Designing a minibinder against an ester cyclase

The target is an ester cyclase from Chloroflexota.

Target sequence: MTHPNAEFAVLEANKAAALRLYEEVINQEQKLVIDEIFAADVLVHDPFTGAQRGVAAFKGLLGLFDVAFPHHRVVVERAIAEGDCVAVLHTHHATHTGPFMGLPPTGRSVVVNGLELFRFADGRIVELWRKDDDASLLMQLGLLAAPPG

Starting binder: MMTEKEERRAEFLALIYREGFRLGVAKVEFEEAGKLTEETRQNFKRLRDDLQAFARKMLKRLDE

Co-folded model of the target and the binder:
Amino acid sequence: MTHPNAEFAVLEANKAAALRLYEEVINQEQKLVIDEIFAADVLVHDPFTGAQRGVAAFKGLLGLFDVAFPHHRVVVERAIAEGDCVAVLHTHHATHTGPFMGLPPTGRSVVVNGLELFRFADGRIVELWRKDDDASLLMQLGLLAAPPG
Amino acid sequence: MMTEKEERRAEFLALIYREGFRLGVAKVEFEEAGKLTEETRQNFKRLRDDLQAFARKMLKRLDE
């Protein structure tokens, strides 16, 4: 049984590590931090690709969005840690100035809510689920029609 | 509720997303193996540009 103070310290450390993804990797464009916070064999769950293994999968995913939305920014709305997991509710702000999914740059600004769940082991992210509102993104870019009504 | 046309469009966009993702991962793996030269960087750019051109052509056809 883990001592309660040690358990709290682990939860806070995991939460802090998850938040570095948003503040340092995304907002400050410090890509080397990825290797500090992710396990090399991380399992990444994405709605379009399914489960993909390896930190290169995460870097490839981020790169897809970096090309389309240079200098995109994220606001962390809430972060919750429990057990070996951290959940982060966030909002991305981006301008579509690079190519994305066959669409030439539109200049449109988008605001997209999202949720990531991270699972930690030994202070590193070993599993990640991306649950961003991709439908909203595609609708704001004009790639999908809004639902009727 | 999406129409059948909207569902096919969403499926195609997901396909393009997956292919773009695979190209991105391949480039990262090439770079980390020390194989990313100016020539190979330009080859990855060409492949990405080809994917984008294909996507534009097919999105136009799906809208017809």
């Amino acid at each position: 049984m883990t001592h309660p103070n040690a358990e709290f310290a682990v939860l806070e450390a995991n939460k802090a590590a998850a938040l570095r993804l948003y503040e340092e990797v995304i907002n400050q464009e410090q890509k080397l931090v990825i290797d500090e916070i992710f396990a090399a064999d991380v399992l990444v769950h994405d709605p379009f690709t399914g489960a993909q293994r390896g930190v290169a999968a995460f870097k490839g995913l981020l790169g897809l969005f970096d090309v389309a939305f240079p200098h995109h920014r994220v606001v962390v709305e809430r972060a919750i840690a429990e057990g070996d997991c951290v959940a982060v509710l966030h909002t991305h702000h981006a301008t579509h100035t690079g190519p994305f999914m066959g669409l030439p740059p539109t200049g449109r600004s988008v605001v997209v809510n999202g949720l990531e769940l991270f699972r930690f082991a030994d202070g590193r992210i070993v599993e990640l689920w991306r649950k961003d509102d991709d439908a909203s993104l595609l609708m704001q870019l004009g790639l999908l029609a809004a639902p009727p009504g | 509720m999406m129409t059948e046309k909207e569902e096919r469009r969403a499926e195609f966009l997901a396909l393009i997303y997956r292919e773009g993702f695979r190209l991105g991962v391949a480039k990262v793996e090439f770079e980390e193996a020390g194989k990313l030269t100016e020539e190979t960087r330009q080859n990855f750019k060409r492949l990405r540009d080809d994917l984008q051109a294909f996507a534009r052509k097919m999105l136009k056809r799906l809208d017809e």

Every structure and outcome here reflects a computer prediction, and none comes from a laboratory measurement.

Q: What does the swap Gln52Asn do in the binder's second helix?

A: The mutant scores above the starting design and is kept. The start has no reliable placement on the target, whereas Asn52 rests against the target's loop residue Gly102 and hydrogen-bonds to its backbone. The shorter amide may suit a close approach to this loop.

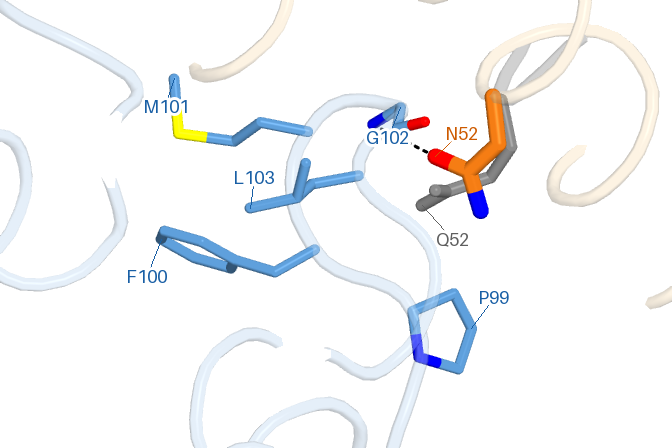
Gln52Asn near target residues Pro99 to Leu103, with the old side chain gray, the new one orange and the target's residues blue. Dashes in these pictures mark polar contacts in a single prediction; the description keeps to bonds found in a majority of the models.

Q: How does Glu32Leu, in the first helix, fare?

A: It scores far below the best design so far, with no dependable docking. Binder Glu32 forms a salt bridge with target Lys59, though it also lies near the like-charged Asp35. Leucine removes both interactions, and the bridge apparently matters more than the repulsion.

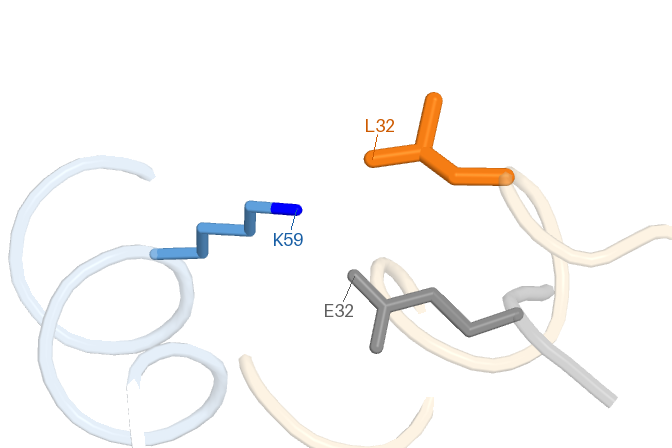
Glu32Leu, overlaid on the earlier pose, with target Lys59.

Q: What happens with Ala14Gly, Phe30Lys and Arg61Lys together?

A: The combination is predicted to be very harmful, leaving the binder's position uncertain. Of the three original residues, only Ala14 steadily touches the target, at Phe48. Glycine gives up that methyl contact and may loosen the first helix, but the other swaps could also be responsible.

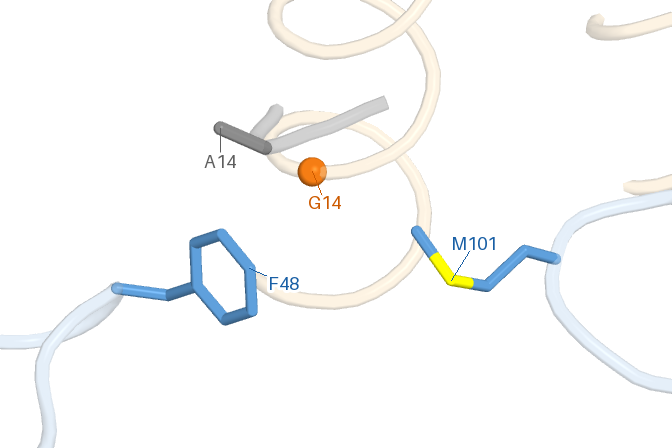
Ala14Gly, overlaid on the earlier pose, with target Phe48 and Met101.

Q: What comes of Arg48Ser, in the second helix?

A: This mutant falls far below the best design so far. Binder Arg48 lies against target Val67, a contact that serine is probably too short to make. With the mutant finding no clear placement, that explanation remains a guess.

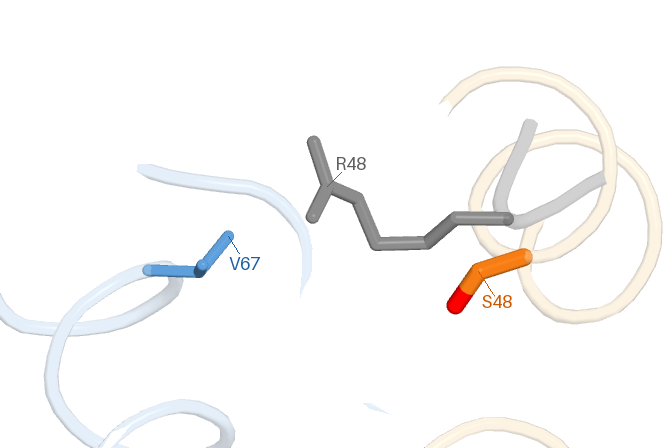
Arg48Ser, overlaid on the earlier pose, with target Val67.

Q: How do Arg9Gln, Ile16Met, Gly20Tyr and Val25Phe fare as a group?

A: They are predicted to do great harm, and the docking becomes unreliable. On the binder's first helix, Arg9 hydrogen-bonds to the backbone of target Leu143, while Ile16 meets target Met101, Gly20 grazes Leu64 and Val25 sits on Ala56. Two new rings where the binder had small residues could cause crowding, though no swap is isolated.

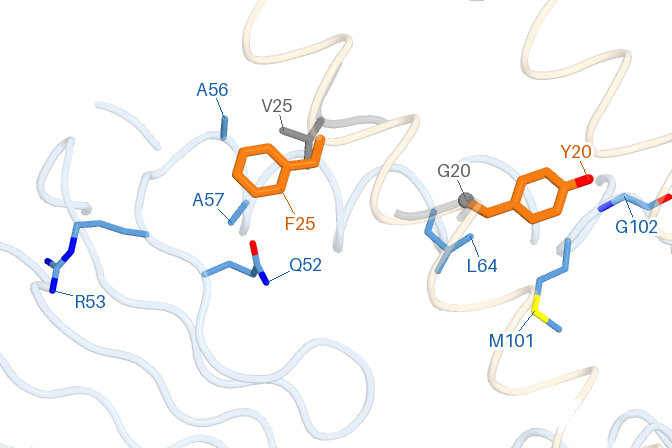
Val25Phe and Gly20Tyr, with target residues including Ala56, Ala57 and Leu64.

Q: What about Ile16Thr, Glu32Leu and Leu59Glu?

A: The mutant scores far below the best design so far and has no trustworthy placement. Binder Ile16 contacts target Met101, and binder Leu59 brushes Met101 and Leu143, a greasy spot for a new charge. However, Glu32Leu, which removes the salt bridge, is very harmful alone, so little can be concluded about its companions.

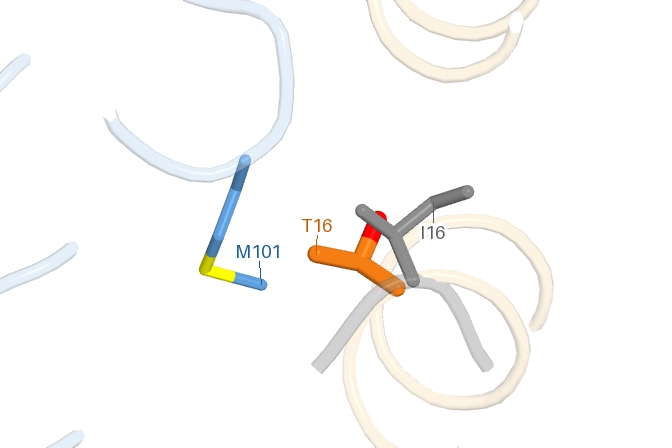
Ile16Thr, overlaid on the earlier pose, with target Met101.

Q: What does Val25Tyr do by itself?

A: A large drop below the best design so far follows, and the binder no longer docks convincingly. Its Val25 fits against Ala56 on a target helix, where there may be too little room for a ring. The same could apply to Val25Phe earlier.

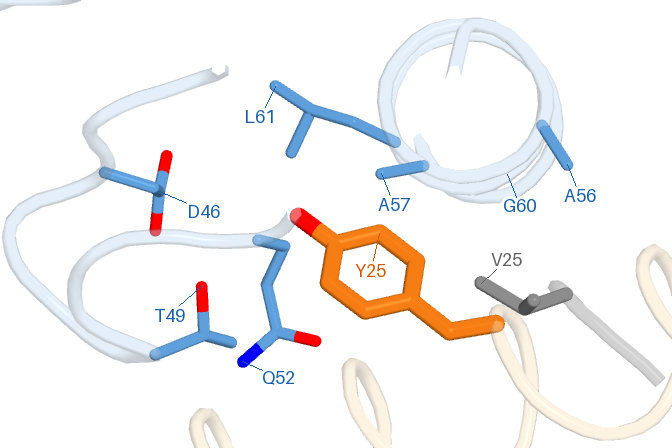
Val25Tyr, with target residues including Ala56, Ala57 and Gly60.

Q: How does Gly24Asn turn out?

A: The swap is predicted to be helpful and is carried forward. Binder Gly24 only skims target Gly60, but asparagine settles against it and hydrogen-bonds to its backbone. Glycine leaves the main chain accessible, so this is the second target glycine to offer an asparagine a partner.

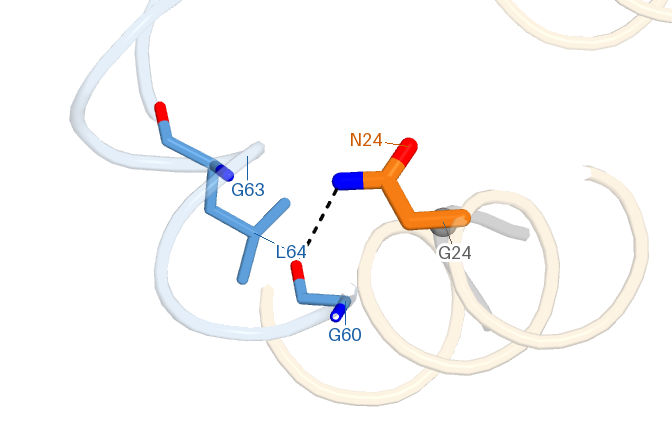
Gly24Asn, with target Gly60, Gly63 and Leu64.

Q: What is the effect of Glu29Leu, on the first helix?

A: It scores far below the best design so far, and the placement becomes doubtful. Binder Glu29 makes only glancing contact with target Ala56, which does not explain so large a loss. This position at the edge of the interface may prefer a polar side chain.

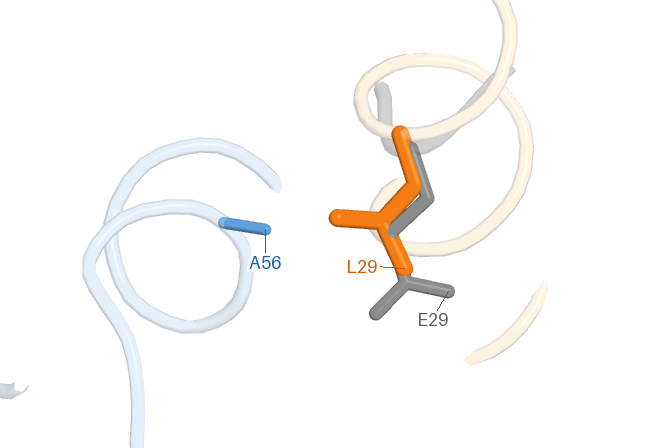
Glu29Leu, overlaid on the earlier pose, with target Ala56.

Q: Where does Tyr17Asp leave the design?

A: Far below the best design so far, without a settled binding position. Binder Tyr17 hydrogen-bonds to Asp46 and Arg130 on the target's strands, and its ring lies among Phe48, Thr49, Leu61, Leu64, Phe65 and Met101. Aspartate probably cannot reach those polar partners, and it would put a charge in a largely hydrophobic pocket.

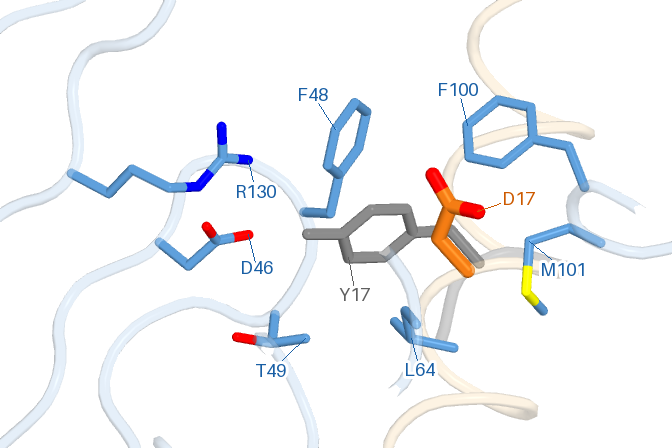
Tyr17Asp, with target residues including Asp46, Phe48 and Arg130.

Q: And Phe21Asn, one helical turn along?

A: It is predicted to be very harmful, with no firm docking. The binder's Phe21 spreads across target Thr49, Gln52, Ala57 and Leu61, spanning strand and helix. A small polar amide likely leaves much of that surface uncovered.

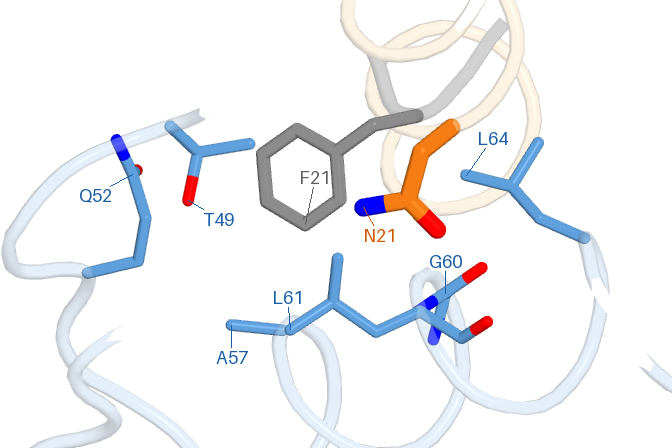
Phe21Asn, overlaid on the earlier pose, with target residues including Thr49, Ala57 and Leu61.

Q: How does Phe21Asp fare when paired with Ala55Arg?

A: The pair scores far below the best design so far and cannot be placed reliably. The binder again loses its ring against target Leu61 and neighbors, which may be explanation enough. Ala55, on the second helix, lightly touches target Met101 and Gly102, but the effect of arginine there cannot be separated out.

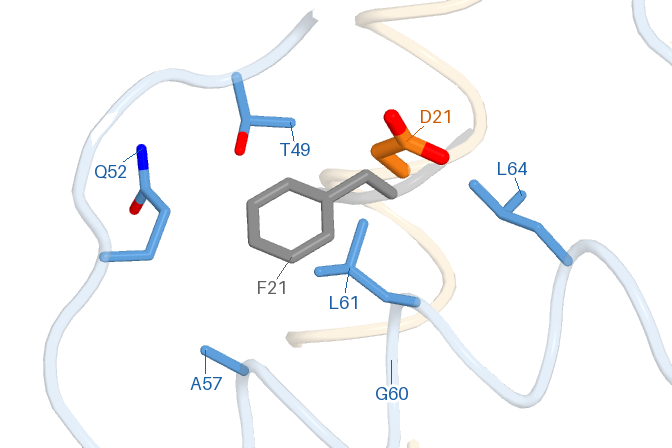
Phe21Asp, overlaid on the earlier pose, with target residues including Thr49, Gln52 and Leu61.

Q: What does Ile16Thr do alone?

A: This mutant scores above the best design so far and replaces it. Threonine keeps isoleucine's contact with target Met101 and adds a hydrogen bond to its backbone, plausibly because it carries both a methyl and a hydroxyl. Binder Ala55 also comes to rest on target Gly102. A harmful combination, like the earlier one containing Ile16Thr, can hide a helpful swap.

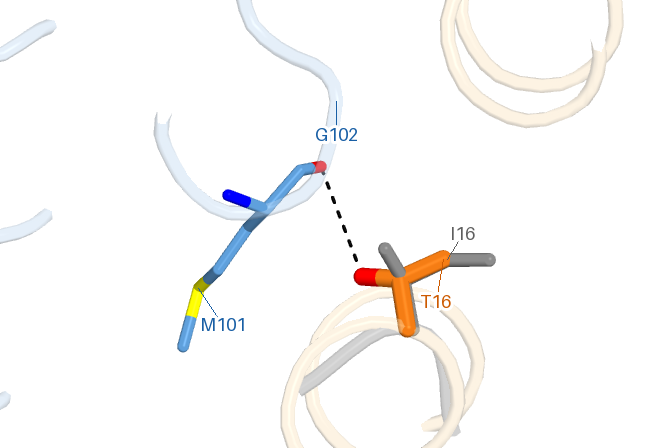
Ile16Thr, with target Met101 and Gly102.

Q: What results from Glu6Asp, Ala10Leu, Leu13Phe and Leu59Tyr?

A: Together they are predicted to be helpful, and all four stay. Where binder Leu13 meets only target Met101, phenylalanine also reaches Phe48, Phe100, Leu138 and Leu143. Binder Tyr59 turns a faint contact with target Leu103 into packing against Gly102, Leu103 and Leu143.

Binder Asp6 firms up a light contact with target Leu144 and hydrogen-bonds to the backbone of Ala145, while binder Leu10 newly grazes target Leu138 and Leu144. Although binder Phe21 loses contact with target Gly60, fuller coverage of the hydrophobic patch probably explains the shared gain.

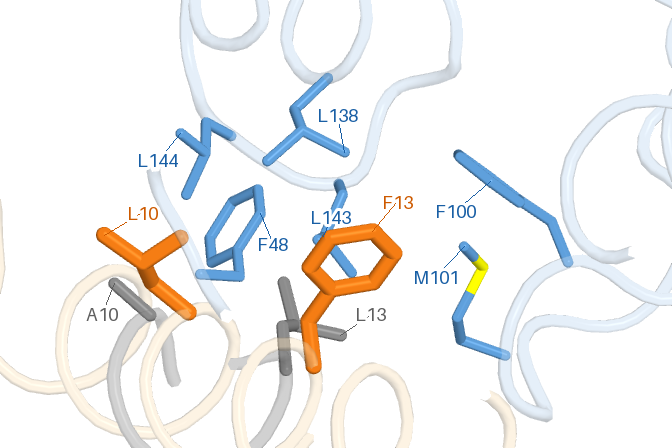
Leu13Phe and Ala10Leu, with target residues including Phe48, Phe100, Leu138 and Leu144.

Q: How do Thr16Trp, Val28Ile and Tyr59Trp compare?

A: They are predicted to be harmless, scoring about level with the best design so far, and are not kept. Binder Trp16 adds contact with target Phe100 but loses the hydrogen bond to Met101. Like valine, binder Ile28 meets target Ala56 and Lys59, while binder Trp59 trades target Gly102 for Met101. Elsewhere, binder Arg9 and Phe13 stop packing against target Leu143, and binder Phe21 regains target Gly60. Gains and losses may cancel.

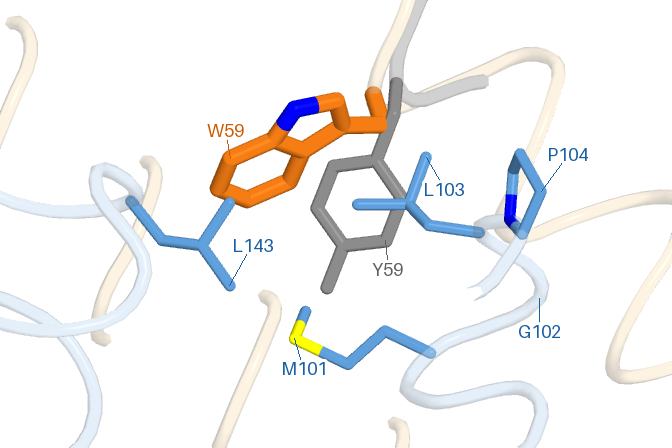
Tyr59Trp, with target residues including Met101, Leu103 and Leu143.

Q: What happens with Phe13Tyr and Arg56Leu?

A: The mutant scores above the best design so far and takes over. Binder Tyr13 keeps phenylalanine's partners, and binder Leu56 rests on target Pro104 as arginine did, perhaps suiting that nonpolar ring better. The hydrogen bond to target Met101's backbone now comes from binder Tyr59 instead of Thr16, and binder Asn52 gains packing against target Gly102. Neither swap can be credited alone.

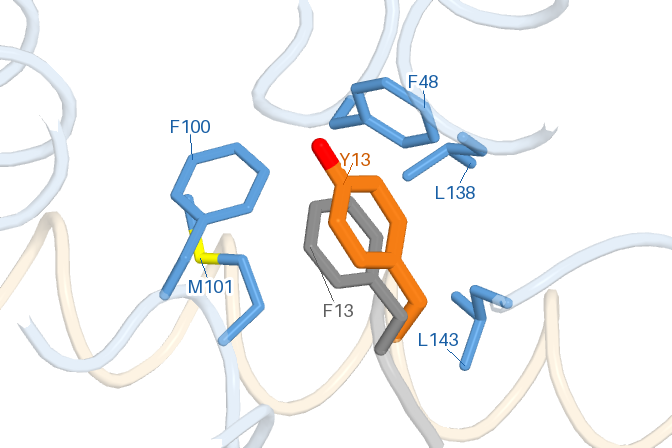
Phe13Tyr, with target Phe48, Phe100, Met101, Leu138 and Leu143.

Q: What does Val25Ile do?

A: It is predicted to be harmful and is dropped. Isoleucine touches target Ala57 as well as Ala56, and binder Arg18 gains contact with target Thr49, so lost contacts are not the explanation. As with tyrosine here, the extra bulk may fit poorly against the target helix.

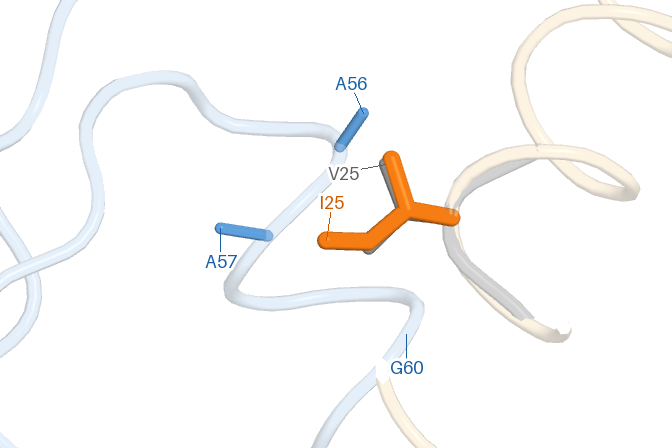
Val25Ile, with target Ala56, Ala57 and Gly60.

Q: How do Phe12Val, Tyr13Phe and Glu29Asn fare?

A: This mutant scores above the best design so far, and its swaps are kept. The contacts do not show why: binder position 12 has no lasting target contact either way, position 13 keeps the same hydrophobic partners, and position 29 still just brushes target Ala56. Unlike leucine, asparagine keeps position 29 polar.

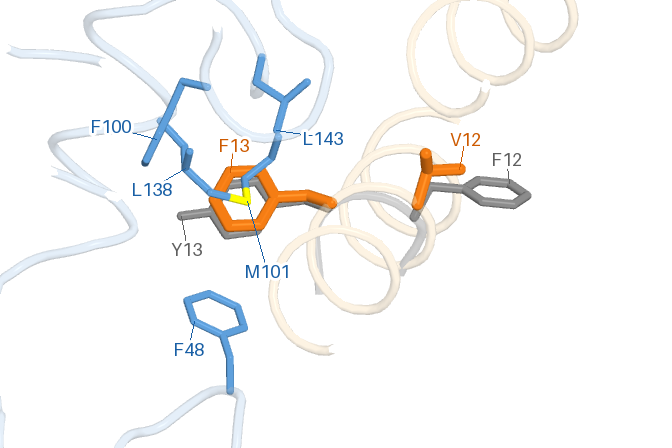
Tyr13Phe and Phe12Val, with target residues including Phe48, Phe100 and Met101.

That mutant is the best overall, scoring far above the start with a confidently predicted interface. It carries Glu6Asp, Ala10Leu, Phe12Val, Leu13Phe, Ile16Thr, Gly24Asn, Glu29Asn, Gln52Asn, Arg56Leu and Leu59Tyr.

Final binder: MMTEKDERRLEVFALTYREGFRLNVAKVNFEEAGKLTEETRQNFKRLRDDLNAFALKMYKRLDE

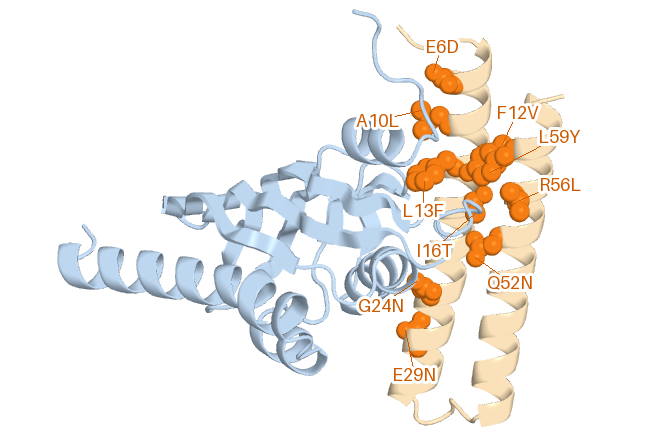
The whole final complex, with the target pale blue, the binder pale orange and side chains that differ from the start as orange spheres.

The predictions favor an aromatic face on the binder's first helix: Tyr17 reaching through a hydrophobic pocket to target Asp46 and Arg130, Phe21 covering target Ala57 and Leu61, and Phe13 or tyrosine in the patch around target Phe48 and Met101. On the second helix, Tyr59 and Leu56 cover the target loop from Met101 to Pro104, though both arrive with other swaps.

Around this core, the predictions favor polar groups that meet the target's backbone: binder Asn24 at target Gly60, Asn52 at Gly102, Arg9 at Leu143 and Asp6 at Ala145. They also favor binder Thr16 beside target Met101 and Glu32 opposite target Lys59. They disfavor small polar replacements for binder Tyr17 or Phe21, side chains larger than valine at position 25, leucine at 29 or 32, and serine in place of Arg48.